User: The target is UPF0235 protein EUV02_08875, from Alphaproteobacteria.

Target sequence: MTAWSMHAGSIRLAVRVSPRGGRNAVEGLREDAAGTQHLVVRVSAAPVDGEANEAVESTVAKWLGIKPRMVEIISGETARVKLLRIDGDPVALSRKLQSLTATEVAA

Starting minibinder: SEEEKKKQIESLMKQAEKMIKKLRELEKKIGSKKYAPYINLIQKLYEQFKNGLSEEMSLEQQIRFLKSLLDFADDVFKEMKAQ

This is the structural model for those sequences.
């Protein structure tokens, strides 16, 4: 299963929050043992609170080069695996995700 | 009009199908899998559009989607030909 899916005027992106401190960053795509793919995002805050959620949204927005308000957690607010809605052209966003995940796997 | 938009969508879909076929043919000719991830993505996006996503879209959204997809496919085609 892939990390993102298209919707009218948006994409939905599956994110797994890494609880290991340090700098907020996108770490890349990872696949679990069941074959489910997530974008791994590192944040310094605990992965299940409101500060972590805001950090996830802003970190993903910066990584995509879009405004933070275009990124919203729509599921998993208290979980390590979160579903994000990213507003915009679904083709352009998918193209950008493909490009970024092909070259940014090891950060 | 609505009928003009539906006709445009039908035309754009035929163009997308032709472009995907052209990308696959060029991939075989150049013998490189460098562009396979992008060709696979273009095909996947088109198949998702056909297989339900378009039903969530207005006709204007469908036109924008297909034009965006064709722009993406055209960019990949041009990059492949420059090799």
């Amino acid at each position: 299963m892939t990390a993102w899916s298209m919707h009218a005027g948006s994409i939905r992106l599956a994110v797994r929050v890494s609880p290991r401190g340090g700098r907020n960053a996108v770490e890349g795509l990872r696949e679990d043992a069941a074959g489910t793919q997530h974008l791994v995002v590192r944040v310094s805050a605990a992965p299940v609170d409101g500060e972590a959620n805001e950090a996830v949204e802003s970190t993903v927005a910066k990584w995509l080069g879009i405004k933070p308000r275009m990124v919203e957690i729509i599921s998993g607010e208290t979980a390590r695996v979160k579903l994000l809605r990213i507003d915009g052209d679904p083709v352009a966003l998918s193209r950008k995700l493909q490009s970024l995940t092909a070259t940014e796997v090891a950060a | 009009s609505e009928e003009e938009k539906k006709k445009q969508i039908e035309s754009l879909m035929k163009q997308a199908e032709k472009m995907i076929k052209k990308l696959r043919e060029l991939e075989k000719k150049i013998g490189s899998k460098k562009y396979a991830p992008y060709i696979n993505l273009i095909q996947k996006l088109y198949e998702q559009f056909k297989n339900g996503l378009s039903e969530e879209m207005s006709l204007e959204q469908q036109i924008r989607f297909l034009k965006s997809l064709l722009d993406f496919a055209d960019d990949v085609f041009k990059e492949m030909k420059a090799q």

Expert: All the structures and binding effects discussed here are computed predictions, and none is a laboratory measurement.

User: In the binder's second helix, Leu41 rests against the target's Ser94 and Gln98. How does changing leucine 41 to glutamine affect recognition of the target?

Expert: Predicted recognition suffers badly. The glutamine still lies against Gln98 and forms a hydrogen bond to the backbone of Ser94, but the binder's Leu45 and Phe72 both lose their hold on the target's Val91. A polar side chain here probably unsettles the neighbouring hydrophobic packing, which the new bond cannot make up for.

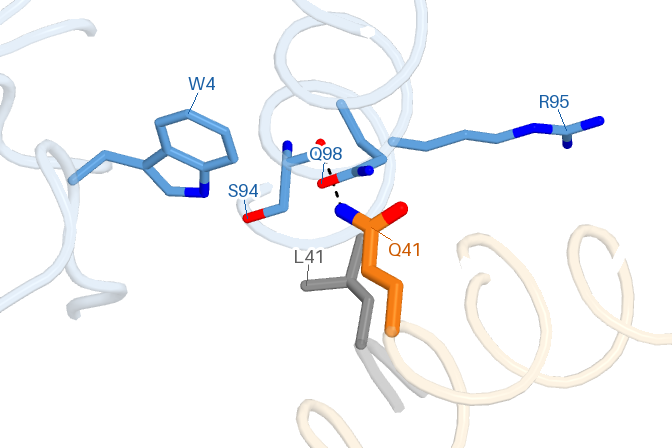
Leucine 41 to glutamine, with the old side chain in gray, the new one in orange, and the target's Trp4, Ser94, Arg95 and Gln98 in blue. Dashes in these pictures mark polar contacts in a single prediction; a bond that most other predictions lack is treated as absent in the text.

User: Leu69, in the binder's third helix, only grazes the target's Val91. What does leucine 69 to glutamine do to complex formation?

Expert: Complex formation is predicted to be strongly disfavoured. The variant has no reliable placement on the target, so its contacts cannot be read. Since the leucine contributes so little directly, its hydrophobic bulk may support the binder's own fold.

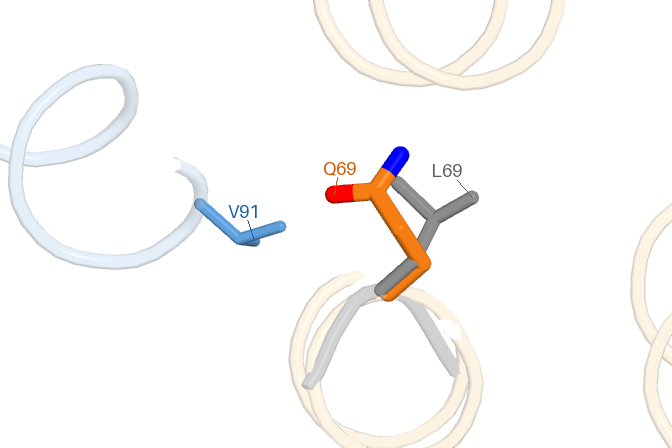
Leucine 69 to glutamine near the target's Val91, with the variant overlaid on the earlier design's pose.

User: Phe72, in the same helix, lies against the target's Val91 and Arg95. Would phenylalanine 72 to methionine improve on the running best?

Expert: No, it is a large predicted setback, and no dependable binding arrangement emerges. Methionine is hydrophobic too, but it is slender and flexible. Covering the valine and the arginine's long side chain may take a broad, rigid ring.

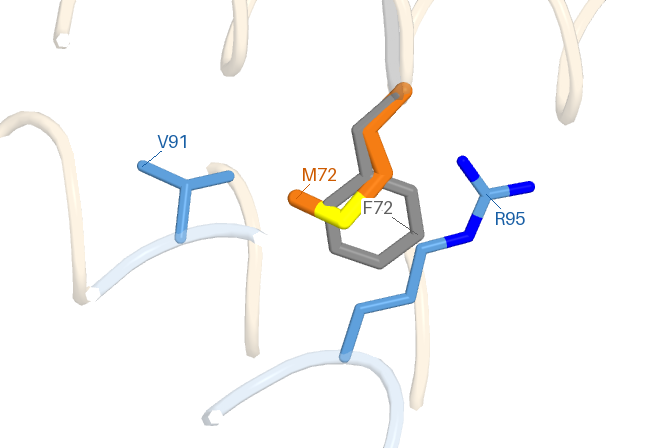
Phenylalanine 72 to methionine, superimposed on the earlier design's pose beside the target's Val91 and Arg95.

User: Lys44, in the binder's second helix, makes a hydrogen bond to Thr2 in a target loop. Does lysine 44 to arginine raise affinity?

Expert: No, predicted affinity is steady. Arginine keeps the positive charge but only brushes Thr2, which suggests the hydrogen bond is worth little. The starting design remains the running best.

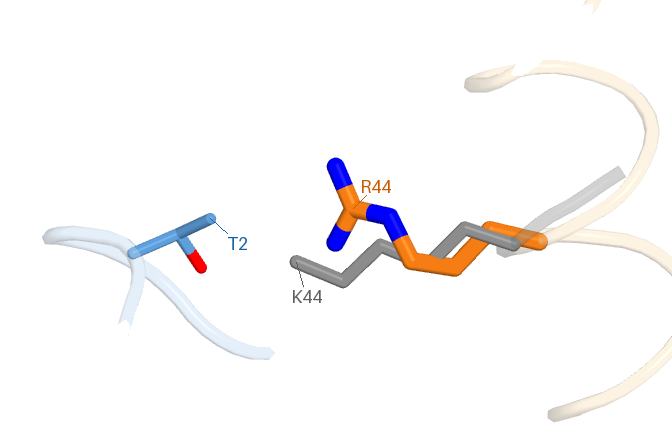
Lysine 44 to arginine, shown with the target's Thr2.

User: Gln61, in the binder's third helix, makes slight contact with the target's loop residues Ala8 and Gly9. What does glutamine 61 to tyrosine mean for recognition?

Expert: Recognition is predicted to suffer. The tyrosine settles against the target's Gly9 and Pro90, so the new contacts do not explain the decline. Closer packing need not make a better interface.

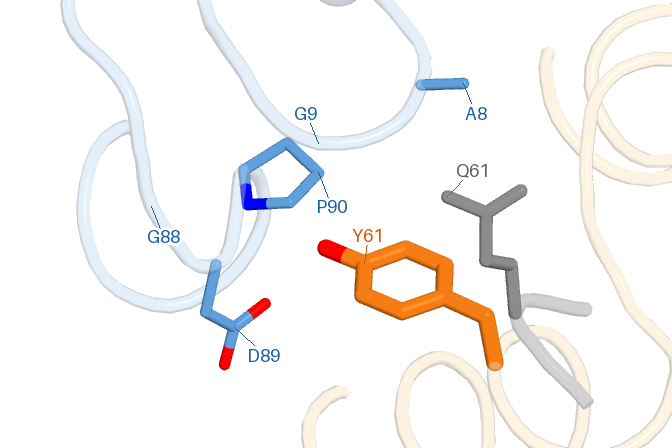
Glutamine 61 to tyrosine, with the target's Ala8, Gly9, Gly88, Asp89 and Pro90.

User: Leu45, in the binder's second helix, nestles against the target's Met6, Val91 and Ser94. Predict the effect of leucine 45 to aspartate on complex formation.

Expert: It is predicted to be heavily disfavoured, and where this variant would sit is uncertain. Methionine and valine make a greasy surface. An aspartate pressed against them would probably shed its surrounding water without finding a positive partner.

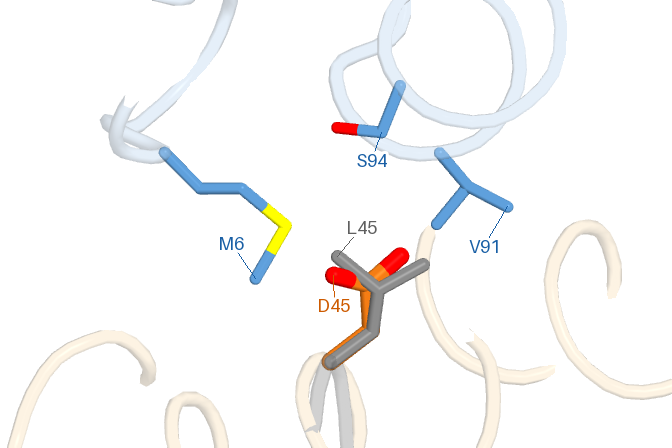
Leucine 45 to aspartate, laid over the earlier design's pose, with the target's Met6, Val91 and Ser94.

User: Tyr38, earlier in that helix, leans on the target's Gln98. Would the tyrosine 38 to aspartate variant do better than the running best?

Expert: Yes, it is a predicted improvement and becomes the running best. Asp38 forms a hydrogen bond with Gln98, as does the backbone of the binder's Pro37, while the binder's Leu41 slips off the target's Ser94. Removing the bulky ring may let this stretch of helix settle more comfortably against the glutamine.

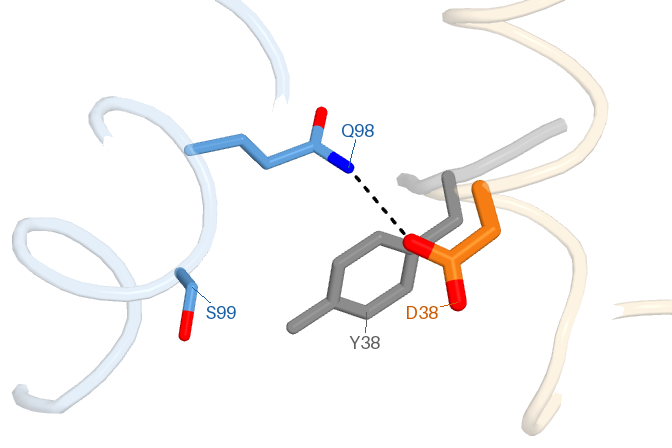
Tyrosine 38 to aspartate, next to the target's Gln98 and Ser99.

User: With Asp38 carried forward, the binder's Leu69 still just skims the target's Val91. Does leucine 69 to phenylalanine increase affinity?

Expert: No, modelled affinity is about level, so leucine stays. The ring meets Val91 just as lightly, and the binder's Leu45 loses its packing on that valine at no evident cost. Given the glutamine result, position 69 seems to need hydrophobic character more than an exact shape.

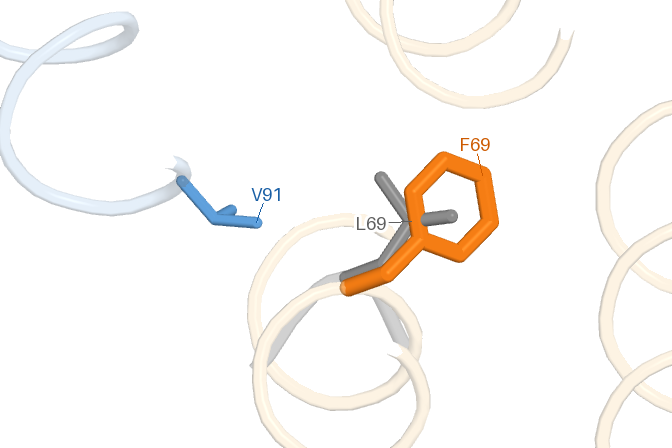
Leucine 69 to phenylalanine, shown with the target's Val91.

User: Met19, in the binder's first helix, has no consistent contact with the target. How does methionine 19 to leucine affect recognition?

Expert: Predicted recognition looks essentially the same, and the swap is not kept. Leucine makes no lasting contact either. Exchanging similar hydrophobic side chains away from the interface probably leaves the binding face undisturbed.

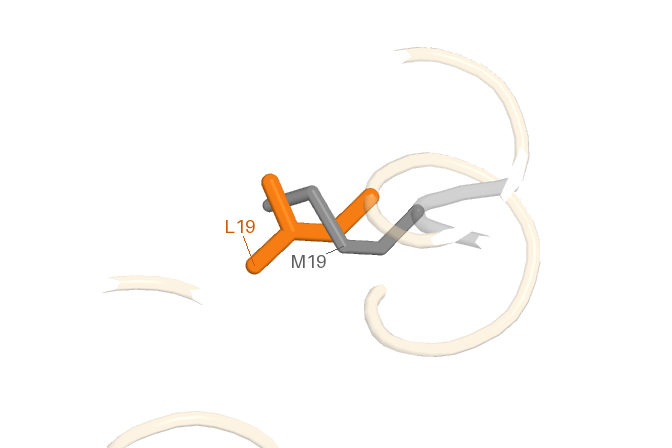
Methionine 19 to leucine, with no target residue near enough to be drawn.

User: In the running best, the binder's Lys44 only brushes the target's Thr2. What is the outlook for complex formation with lysine 44 to tyrosine?

Expert: The swap is predicted to leave it largely unaffected. Tyrosine finds no stable contact with the target. As with arginine, little appears to depend on Thr2, and the positive charge now looks dispensable as well.

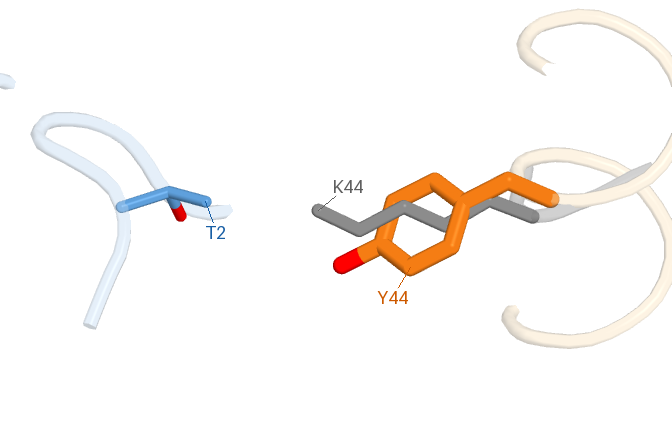
Lysine 44 to tyrosine, with the target's Thr2.

User: The binder's Leu41 now rests on the target's Gln98 alone. Would leucine 41 to alanine be a step up from the running best?

Expert: No, the prediction is a major setback. Alanine scarcely reaches Gln98, the binder's Leu45 comes away from the target's Val91 and Ser94, and the binder's Phe72 also leaves Val91. Leucine's bulk probably helps to seat these neighbours, so it matters more than its direct contact implies.

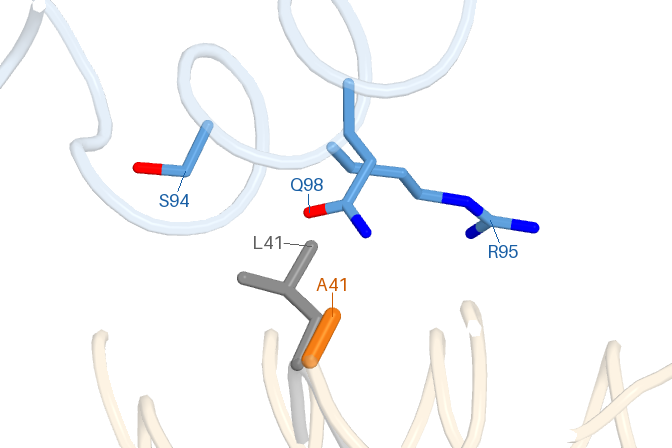
Leucine 41 to alanine, facing the target's Ser94, Arg95 and Gln98.

User: Take the same binder leucine, against the target's Gln98. Does leucine 41 to methionine strengthen affinity?

Expert: No, predicted affinity drops, though less steeply than with alanine or glutamine. Methionine keeps the packing on Gln98, yet the binder's Phe72 again loses the target's Val91. Hydrophobic bulk seems to do part of the job, and leucine's branched shape may do the rest.

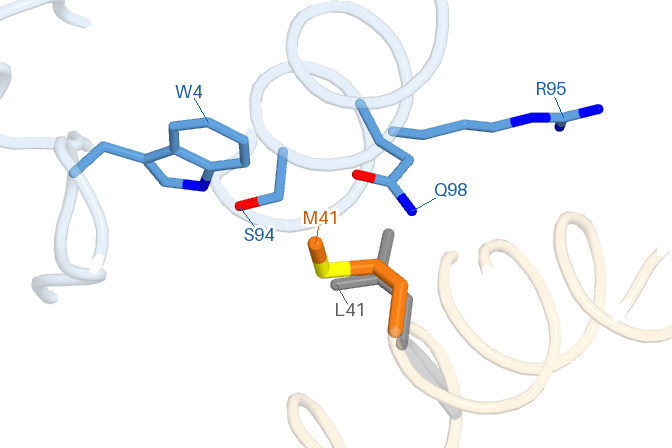
Leucine 41 to methionine, among the target's Trp4, Ser94, Arg95 and Gln98.

User: Ser68, in the binder's third helix, makes a hydrogen bond to the target's Asp89 and sits against Val91. What happens to recognition with serine 68 to aspartate?

Expert: It suffers severely in the prediction. The new aspartate still lies against Val91, but it puts a negative charge close to Asp89. Trading a hydrogen bond for repulsion between like charges is the likely cause.

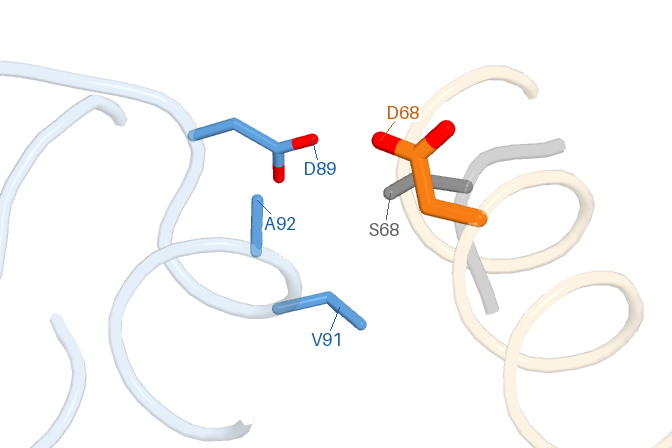
Serine 68 to aspartate, with the target's Asp89, Val91 and Ala92.

User: Starting again from the binder's Ser68, bonded to the target's Asp89 and touching Val91, how does serine 68 to glycine affect complex formation?

Expert: Complex formation is predicted to be disfavoured, though less than with aspartate. Glycine has no side chain to bond with Asp89 and hardly meets Val91, and it can also loosen a helix. Serine thus appears useful in itself, beyond simply avoiding a charge clash.

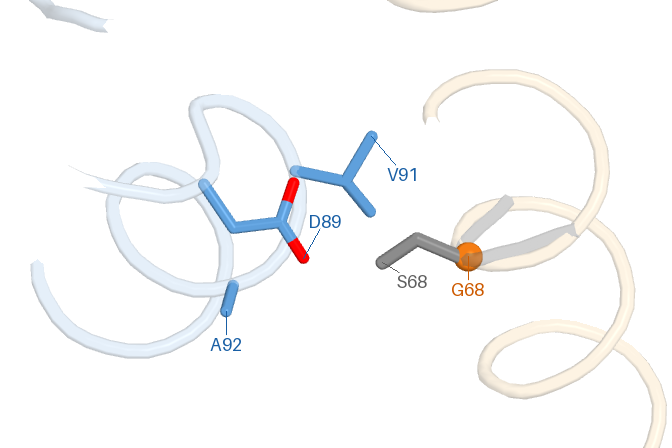
Serine 68 to glycine, beside the target's Asp89, Val91 and Ala92.

User: The binder's Asp38 has a hydrogen bond to the target's Gln98. Would aspartate 38 to lysine beat the running best?

Expert: No, it is predicted to be a lateral change, and aspartate stays. Lysine reverses the charge and makes only glancing contact with Gln98. The earlier gain therefore probably owes more to removing tyrosine than to aspartate's charge or its hydrogen bond.

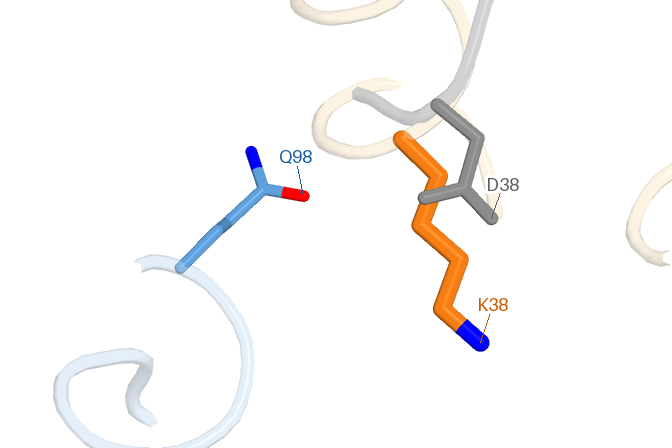
Aspartate 38 to lysine, shown with the target's Gln98.

User: Asp75, in the binder's third helix, lies against the target's Arg95 and forms a salt bridge with it. Does aspartate 75 to glutamate improve affinity?

Expert: No, computed affinity holds steady, so the running best is unchanged. The longer glutamate gives up the close packing but keeps the salt bridge. The charge pairing may be what counts, although these two acidic residues cannot show that it is essential.

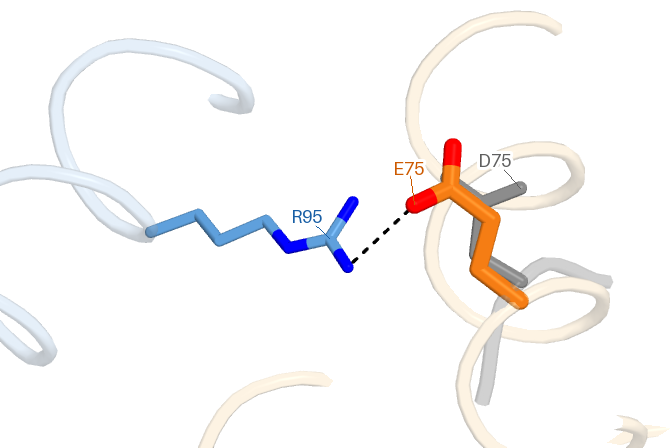
Aspartate 75 to glutamate, opposite the target's Arg95.

User: Back to the binder's Leu45, which sits against the target's Met6, Val91 and Ser94. How does leucine 45 to isoleucine affect recognition?

Expert: Predicted recognition improves, and this variant is the new running best. Isoleucine keeps Met6 and Val91 while letting go of Ser94. It is the same size as leucine but branches nearer the backbone, which may fit the hydrophobic patch better, though the contacts alone do not explain the gain.

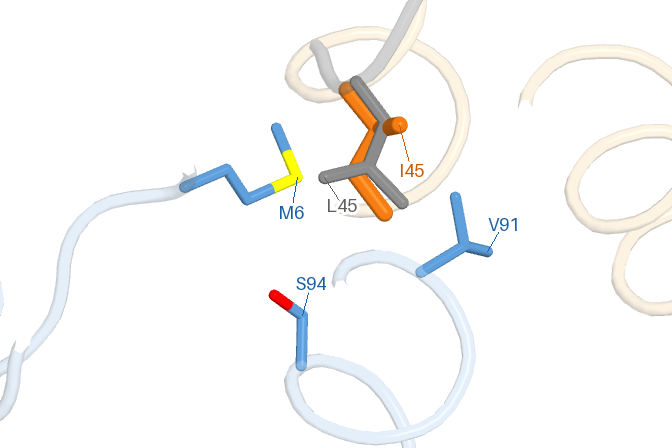
Leucine 45 to isoleucine, with the target's Met6, Val91 and Ser94.

User: With Ile45 carried forward, the binder's Lys44 still makes only faint contact with the target's Thr2. What does lysine 44 to leucine do to complex formation?

Expert: It is predicted to make no real difference, and lysine stays. Leucine has no persistent contact with the target. Charged, aromatic and aliphatic side chains all fare alike here, which suggests the position is peripheral.

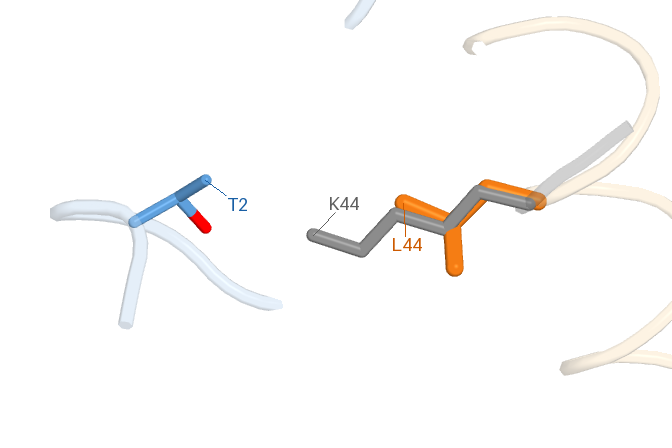
Lysine 44 to leucine, near the target's Thr2.

User: Which design comes out best overall?

Expert: The best combines tyrosine 38 to aspartate with leucine 45 to isoleucine. It is predicted to bind far better than the starting design, and its interface is modelled with confidence.

Final sequence: SEEEKKKQIESLMKQAEKMIKKLRELEKKIGSKKYAPDINLIQKIYEQFKNGLSEEMSLEQQIRFLKSLLDFADDVFKEMKAQ

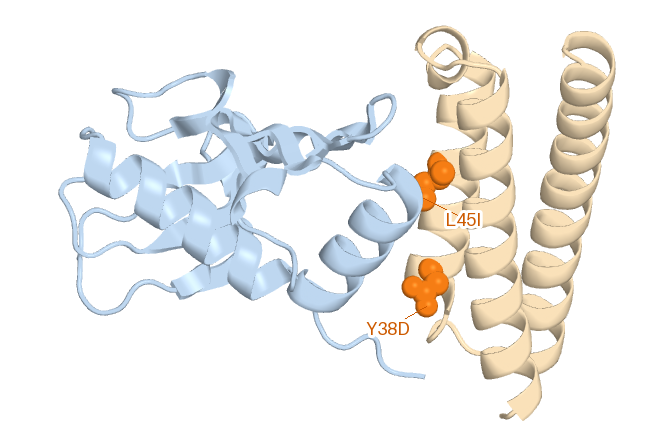
The whole final complex, with the target in pale blue, the binder in pale orange, and the side chains that differ from the start as orange spheres.

User: What does this target want from a binder?

Expert: The predictions favour hydrophobic cover over the target's Met6 and Val91. On the binder, that means isoleucine at 45 and an aromatic ring at 72, with leucine at 41 resting on the target's Gln98 and apparently steadying this packing. Position 69 does well with leucine or phenylalanine. The binder's Gln48, Leu53, Met57 and Phe65 complete the cover over the target's Met6, His7, Ala8, Pro90 and Val91, but no variant tests them.

Around that patch, the predictions favour a small hydrogen bond donor, serine, at binder position 68 facing the target's Asp89. Either acidic residue serves at 75 opposite the target's Arg95, and aspartate or lysine is preferable to tyrosine at 38, near the target's Gln98. Positions 19 and 44 tolerate the swaps tried.

They argue against a charge at binder position 45, glutamine at 41 or 69, alanine or methionine at 41, methionine at 72, tyrosine at 61, and glycine or, especially, a negative charge at 68.